# Mutating a minibinder against the PhyR sigma4 domain-containing protein

The starting design is a 70-residue, four-helix minibinder that lies across helices and loops of its target, a PhyR sigma4 domain-containing protein from the Rhizobium/Agrobacterium group. Every structure and every effect on binding described here is computed rather than measured.

Target sequence: MTIQTQFEACVSRARALAAFPSGSRQVGDKIVSSALEALEGRVPEGSTGIFTVLFFREIAKAIIDKPLEISSDDEAEGRIKCRFLRLPPRERLAFWLVEFSRFSDEMAAQVLELDPEEFDSLLTPAYRKFFQGISLVLPPETSTPAVLH

Starting binder sequence: MIDSEFVEYVLSVLRGYLENGRNDENERRRIRRIFDGAPDFVERYEELRGGKKVSPESLYEFLLRYYLEQ

The predicted pose of the binder on its target:
Amino acid sequence: MTIQTQFEACVSRARALAAFPSGSRQVGDKIVSSALEALEGRVPEGSTGIFTVLFFREIAKAIIDKPLEISSDDEAEGRIKCRFLRLPPRERLAFWLVEFSRFSDEMAAQVLELDPEEFDSLLTPAYRKFFQGISLVLPPETSTPAVLH
Amino acid sequence: MIDSEFVEYVLSVLRGYLENGRNDENERRRIRRIFDGAPDFVERYEELRGGKKVSPESLYEFLLRYYLEQ
């Protein structure tokens, strides 16, 4: 895979992350552009891993304390998206990096400037909140039809 | 009550793990976090399995059968 193709894939992932707090692609793209400008000339060509960490770190700084601008369309899109958007900002970011973007724990921790223990402590409550209230119930057809009251 | 959207999500995660992720420590941690994040779901599953501990393999087969054949 070429360096340009890796860069384009990285930017595409970053655009998705940057758009979530506002729900606006336009706002997210401004964040991505600002992050690219901040890194201009600071990362040697061919340093893809270092670029990825620093690039997502700039985006994380831009979004981590921003309040959500959730539209009614976001609430109608589904329970997975709603559960994700309701996570606290740092937890949401950690969850996105690992669960949706499939960053390794090590790389995601580097993005957030956390050691492994701090990162795990951040991610643990994120998973609890994301899966809160889920329980398994047997379907009715597994029940005995002649249940007495 | 089980949310079908979440069952489909969990099935997708488990399928990816079983196909490509068994030897990946990050994928094992991810599965662990999902199980730890849904303790009521896991507890109910283990009750239905006679106390047998949850595993990605057994849960995948159970959910697939639950939603495809029952």
């Amino acid at each position: 895979m070429t360096i340009q193709t890796q860069f384009e894939a990285c930017v595409s992932r970053a655009r998705a992350l940057a758009a979530f707090p506002s729900g606006s692609r336009q706002v997210g793209d401004k964040i991505v552009s600002s992050a690219l400008e901040a890194l201009e000339g600071r990362v040697p060509e061919g340093s893809t891993g270092i670029f990825t960490v620093l690039f997502f770190r700039e985006i994380a700084k831009a979004i981590i304390d921003k309040p959500l601008e959730i539209s009614s369309d976001d609430e109608a899109e589904g329970r997975i998206k709603c559960r994700f958007l309701r996570l606290p900002p740092r937890e949401r970011l950690a969850f996105w990096l690992v669960e949706f973007s499939r960053f390794s724990d090590e790389m995601a921790a580097q993005v957030l400037e956390l050691d492994p223990e701090e990162f795990d402590s951040l991610l643990t409550p994120a998973y609890r909140k994301f899966f809160q209230g889920i329980s398994l119930v047997l379907p009715p057809e597994t029940s005995t039809p002649a249940v007495l009251h | 009550m089980i949310d079908s959207e979440f069952v489909e999500y969990v099935l997708s995660v488990l399928r990816g793990y079983l196909e490509n992720g068994r030897n990946d420590e990050n994928e094992r941690r991810r599965i662990r976090r999902i199980f730890d994040g849904a303790p009521d779901f896991v507890e109910r599953y283990e009750e239905l399995r006679g106390g047998k501990k949850v595993s990605p393999e057994s849960l995948y087969e159970f959910l697939l059968r639950y939603y495809l054949e029952q």

From binder helix 1, F6 and Y9 reach a hydrophobic patch around target I80, F130 and F131. Helix 2 faces a charged surface, where binder E27, R29, R30 and R33 form salt bridges. Helices 3 and 4 gather around the target loop that carries L136.

Each round mutates the running best, which at first is the starting design. Mutations always refer to the binder.

## Round 1: F6Y and R44M

Binder F6 sits among target I80, R83, F130, F131 and I134, while R44, in binder helix 3, rests against target L136. Should F6Y and R44M be made, predicted recognition of the target deteriorates sharply, so the pair is dropped.

Y6 keeps only target R83 and I134, M44 moves to target L138, and binder F41, Y45 and L48 all leave target L136. The added hydroxyl may suit the hydrophobic patch poorly, but either mutation could be responsible.

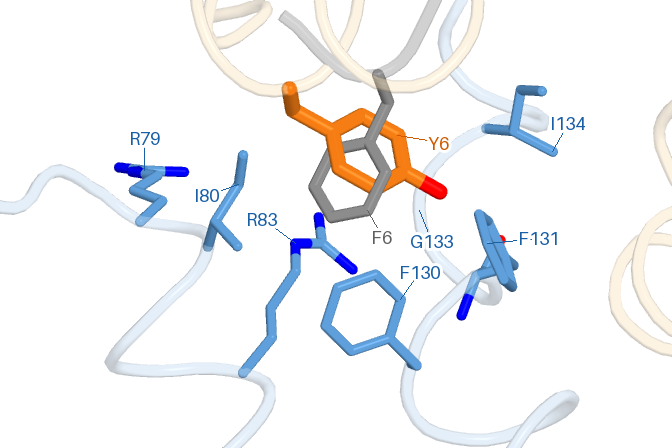
F6Y, with the old side chain gray and the new one orange, near target I80, R83, F130, F131 and I134 in blue. Here and below, any dashes link polar atoms that lie close in one sampled model; only those that persist from model to model count as bonds in the text.

## Round 2: Y9H and R33E

Binder Y9 hydrogen-bonds to target E99 and touches target I80, F100, F130 and F131. Binder R33 forms salt bridges with target D105 and D120 and lies against target L123 and Y127. With Y9H and R33E, the binder is predicted to bind far less strongly, and neither is kept.

The variant cannot be placed reliably on the target. Glutamate probably repels the target aspartates, and histidine offers less hydrophobic surface than tyrosine.

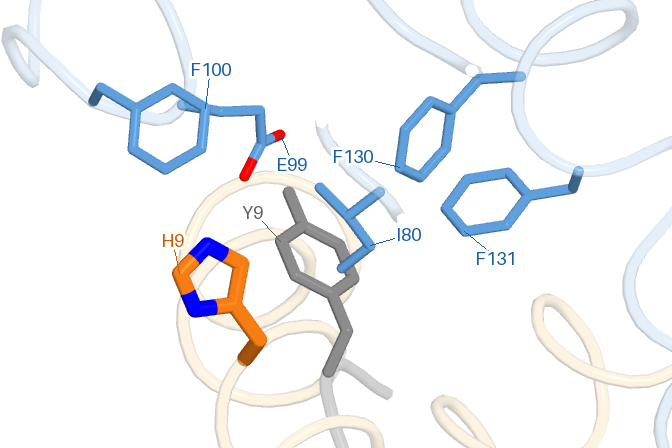
Y9H beside target I80, E99, F100, F130 and F131.

## Round 3: F6L and I34K

Binder F6 occupies the hydrophobic patch, and I34, in binder helix 2, meets the rings of target Y127 and F131. Introduce F6L and I34K and what you get is a steep decline in predicted binding. Both are discarded.

No trustworthy arrangement of the complex emerges. Burying lysine's charge is a plausible cost, though leucine's share is unknown.

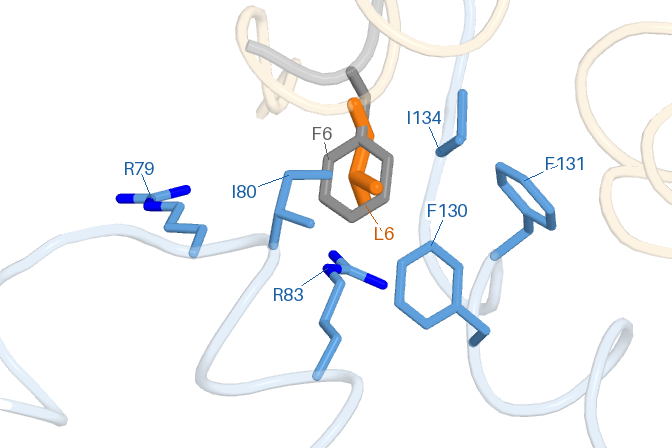
F6L among target I80, R83, F130, F131 and I134.

## Round 4: E27M

E27, in binder helix 2, forms a salt bridge with target R102. Should E27M be made, modelled recognition continues essentially unaltered, and the running best stands.

M27 only grazes target R102, and binder R30 no longer lies against it. The salt bridge seems to be worth little, as is common when water competes for both charges.

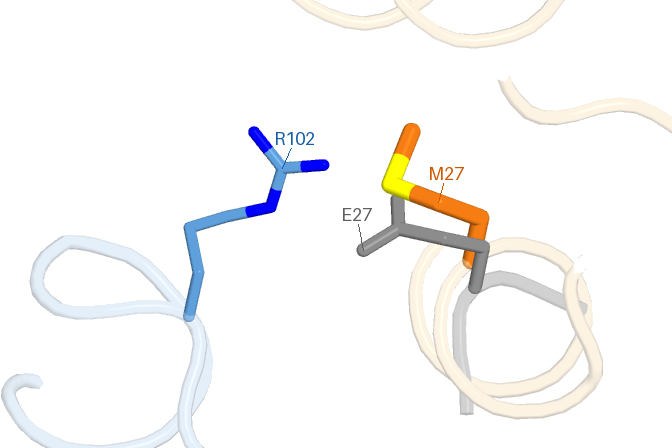
E27M next to target R102.

## Round 5: E5M and Y9A

E5, in binder helix 1, touches target R79 and I80 and hydrogen-bonds to the R79 backbone. Binder Y9 links the hydrophobic patch to target E99. If the binder takes E5M and Y9A, it is expected to bind much less strongly, so both are set aside.

Its position on the target becomes uncertain. Alanine removes both ring and hydroxyl, a likely cost, although methionine also gives up the ability to make E5's strong hydrogen bond.

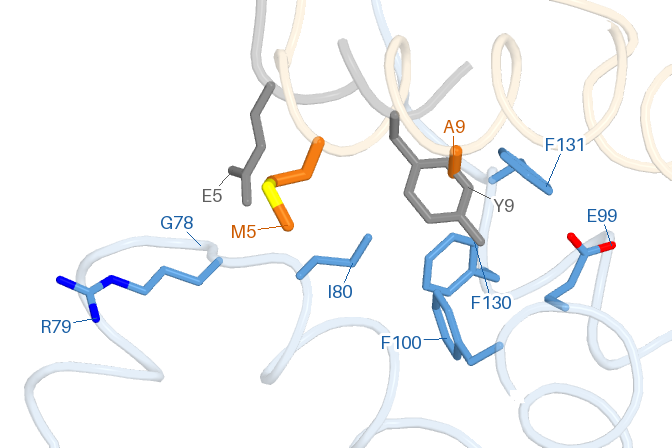
Y9A and E5M with target R79, I80, E99, F100, F130 and F131.

## Round 6: E5D and E27I

Binder E5 lies against target R79 and I80, and binder E27 pairs with target R102. Introduce E5D and E27I and there is no real shift in computed binding. The starting design remains the running best.

The shorter D5 hardly reaches its neighbours, and I27 makes no lasting contact. Neither glutamate appears essential, which points toward Y9A as the larger problem in round 5.

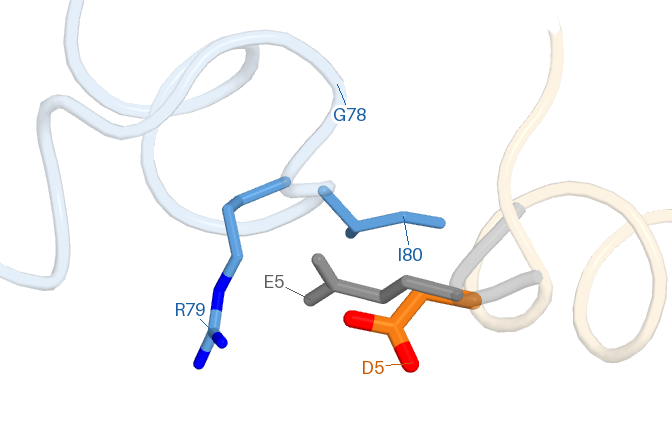
E5D near target G78, R79 and I80.

## Round 7: F6W and Y9R

Binder F6 and Y9 share target I80, F130 and F131. Should F6W and Y9R be made, recognition is predicted to deteriorate severely, and neither goes forward.

The modelled complex is too uncertain to show contacts. Tryptophan may be too bulky, and arginine brings a charge to a largely hydrophobic site.

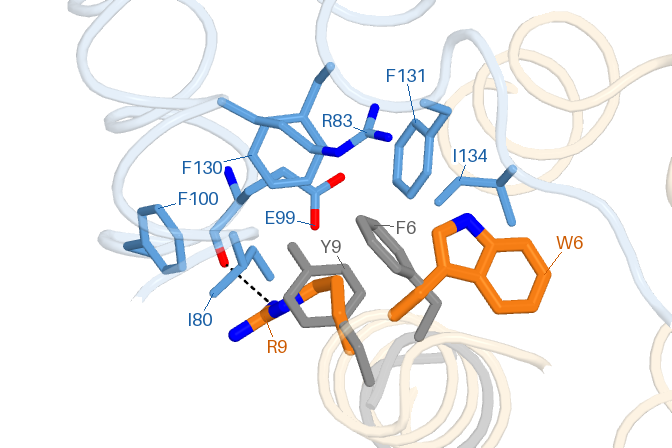
Y9R and F6W with target I80, R83, E99, F100, F130, F131 and I134.

## Round 8: R33K and F41Y

Binder R33 bridges target D105 and D120, while F41, in binder helix 3, lies along target I134, S135 and L136. Given R33K and F41Y, the binder is predicted to hold the target far less strongly. The pair is rejected.

Although both changes are conservative, no dependable binding geometry results. Lysine may be unable to span the aspartates as arginine's broad guanidinium group does, or tyrosine's hydroxyl may fit badly against the loop.

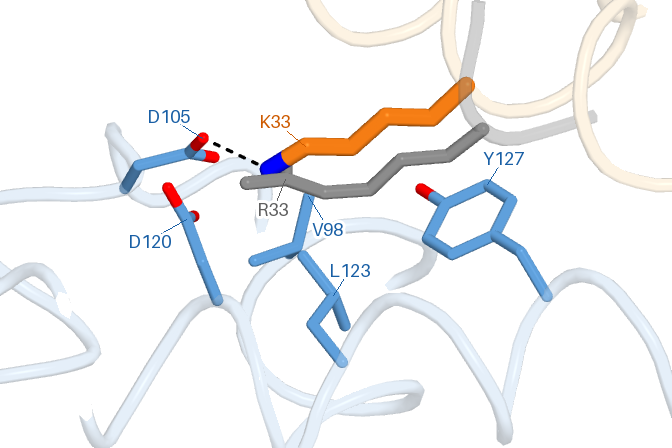
R33K facing target D105, D120, L123 and Y127.

## Round 9: N26D and R44S

N26, in binder helix 2, touches target S104 and hydrogen-bonds to the backbone of target D105. Binder R44 leans on target L136. Introduce N26D and R44S and you get an improvement in predicted binding, making this the running best.

S44 touches target S135 and L136 and hydrogen-bonds to the L136 backbone, while binder L63 also reaches that leucine. D26 keeps target S104 but loses its hydrogen bond and puts a negative charge near target D105. A small polar residue securing the loop looks the likelier benefit, but neither mutation is tested alone.

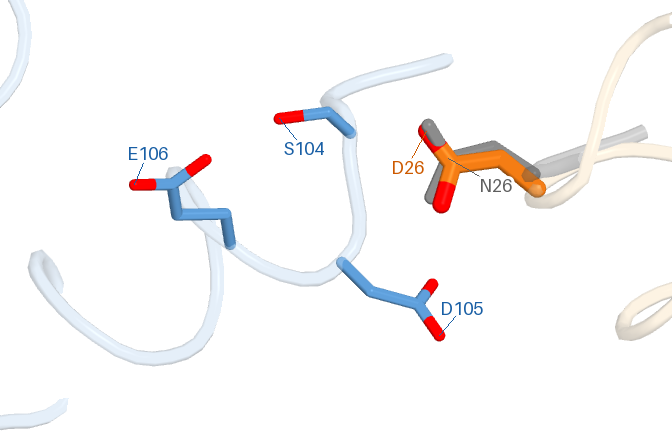
N26D beside target S104, D105 and E106.

## Round 10: Y67W

In the new running best, Y67 of binder helix 4 touches target L136 and P139 and hydrogen-bonds to the backbone of target V137. Should Y67W be made, predicted recognition stays about level, so tyrosine remains.

W67 retains only target L136, while binder I2 gains that residue and binder Y9 gains target F100. The lost hydrogen bond is perhaps minor, or is offset by these gains.

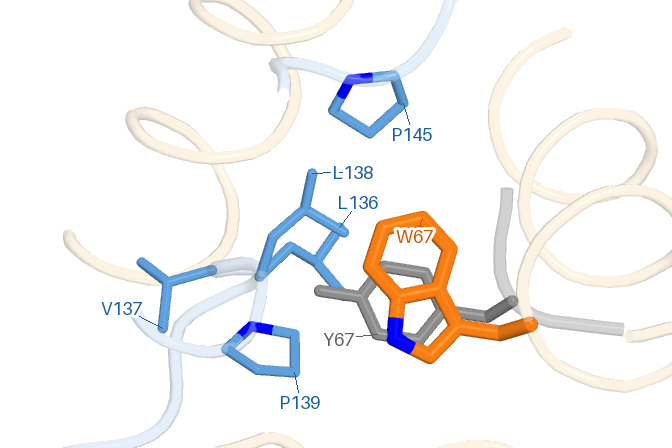
Y67W alongside target L136, V137, L138 and P139.

## Round 11: R30K and R65L

R30, in binder helix 2, forms a salt bridge with target E99 and lies against target R102. R65, in binder helix 4, has no regular target partner. If the binder carries R30K and R65L, it is expected to bind far less strongly, and both are dropped.

K30 touches target E99 without the salt bridge, binder E27 loses its bridge to target R102, and L65 stays out of contact. This suggests that arginine's geometry matters at position 30, though R65L could act indirectly through the fold.

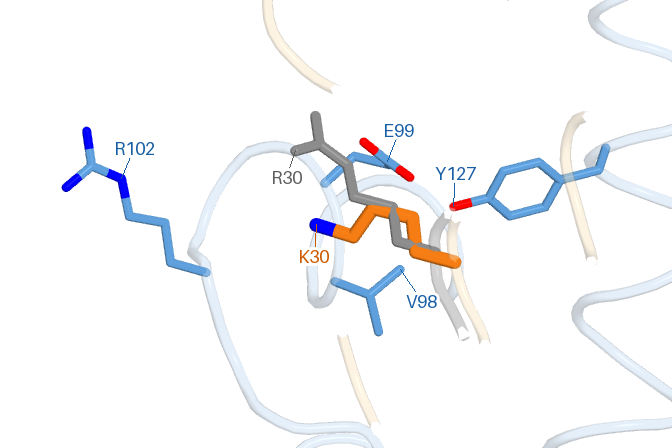
R30K with target V98, E99, R102 and Y127.

## Round 12: D26E and R33D

Binder D26 sits by target S104 and D105, and binder R33 pairs with target D105 and D120. Introduce D26E and R33D and the result is a large decline in computed binding. Neither is retained.

The variant finds no convincing placement. As in round 2, an acid at position 33 would face the target's acids, making repulsion a likely cause.

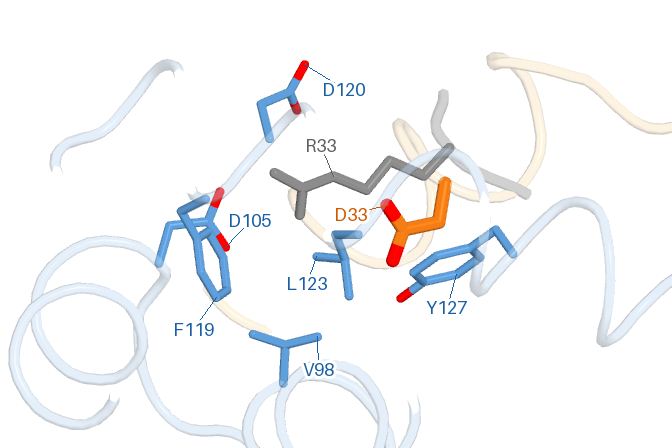
R33D, with the variant laid onto the earlier design's pose, near target D105, D120, L123 and Y127.

## Round 13: E27M

Binder E27 still pairs with target R102, now in a design carrying D26 and S44. Should E27M be made here, modelled recognition is much the same, and E27 stays.

M27 again just brushes target R102, while binder I2 picks up target I134 and L136. The salt bridge appears dispensable in this background too.

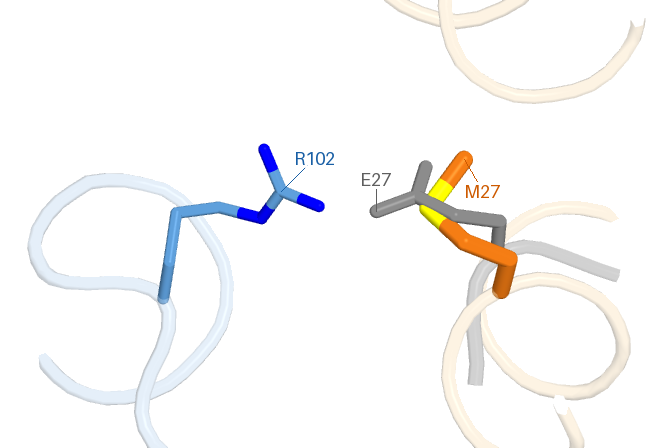
E27M and target R102.

## Round 14: F6M

In the running best, binder F6 touches target R79, I80, R83, F130 and I134. If the binder is mutated by F6M, it is predicted to bind more strongly, and this becomes the running best.

M6 settles against target I80, F130 and F131. Nearby, binder M1 reaches target V137, and binder I2 touches target I134 and forms a backbone hydrogen bond with target S135. Flexible, nonpolar methionine probably adapts to the patch better than a rigid ring. Tyrosine, leucine and tryptophan each come with a second mutation, so their rounds offer no clean comparison.

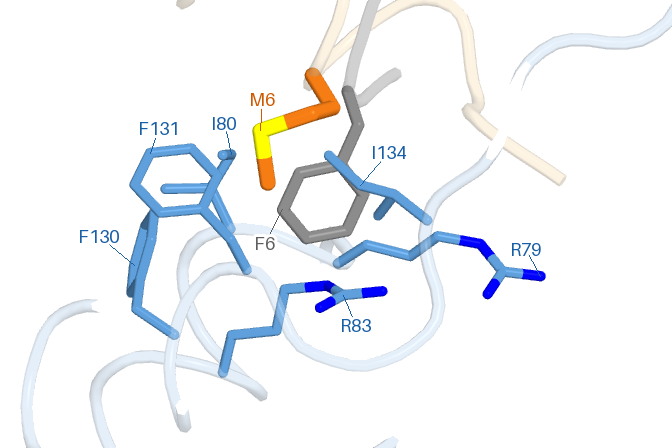
F6M among target R79, I80, R83, F130, F131 and I134.

## Round 15: L18V and Y45F

L18, in binder helix 1, makes no consistent target contact, while Y45, in binder helix 3, touches target L136. Introduce L18V and Y45F and you get a decline in predicted binding, so both are left behind.

F45 still meets target L136 and V18 remains out of contact, but the binder shifts, and its M1 and I2 leave the target loop. Contacts at the mutated positions do not explain the decline; altered packing within the binder is one possibility.

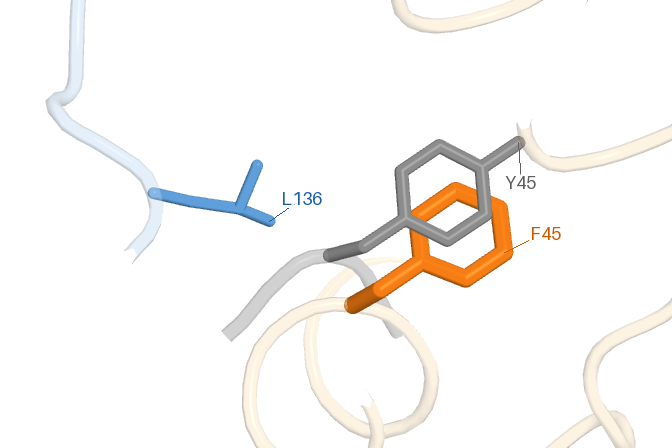
Y45F next to target L136.

## Round 16: M1G

M1, at the binder's N-terminus, touches target V137. Should M1G be made, recognition is expected to continue about as before, and the running best is unchanged.

G1 has no stable contact, binder I2 leaves the target loop, and binder D3 loses its salt bridge to target R79. These terminal contacts seem replaceable, perhaps offset by gains such as binder L63 against target L136.

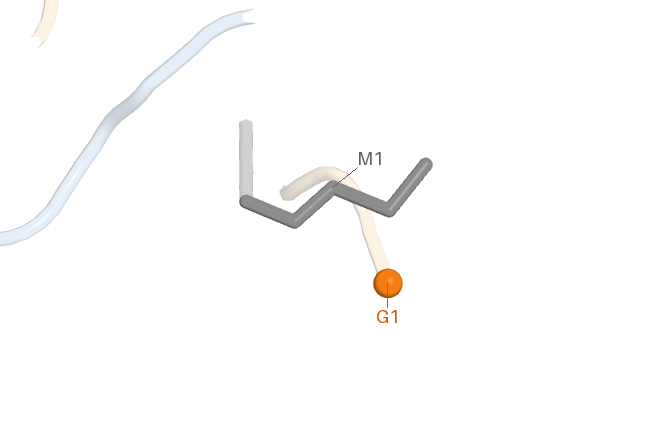
M1G, with the old binder laid onto the new pose and no target residue close enough to be drawn.

## The overall best and what the target wants

The overall best carries F6M, N26D and R44S. It is predicted to bind far better than the starting design, and its interface is modelled with confidence.

Final binder sequence: MIDSEMVEYVLSVLRGYLENGRNDEDERRRIRRIFDGAPDFVESYEELRGGKKVSPESLYEFLLRYYLEQ

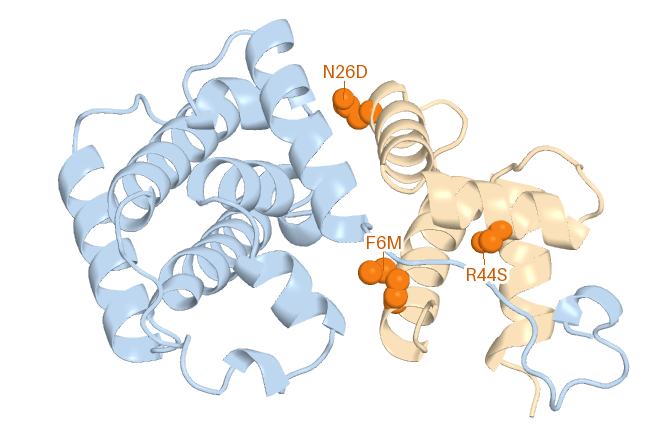
The whole final complex, with the target pale blue, the binder pale orange and the side chains that differ from the start as orange spheres.

For the hydrophobic surface around target I80, F130 and F131, the predictions favor methionine at binder position 6, a tyrosine at 9 that also hydrogen-bonds to target E99, and a nonpolar residue at 34. They favor arginine at binder position 30, facing target E99, and at 33, facing target D105 and D120. Around target L136, they favor the hydrophobic surfaces of binder F41, Y45, L48 and F62, with serine at 44 bonding to the loop backbone, though its benefit is seen only together with D26.

Binder positions 1, 5, 27 and 67 tolerate some change without predicted gain. The predictions argue against acids at 33, lysine at 30, 33 or 34, larger rings at 6, and replacing Y9. These warnings all come from paired mutations, so they are firmest at positions 9 and 33, where every variant tried is predicted to bind far worse.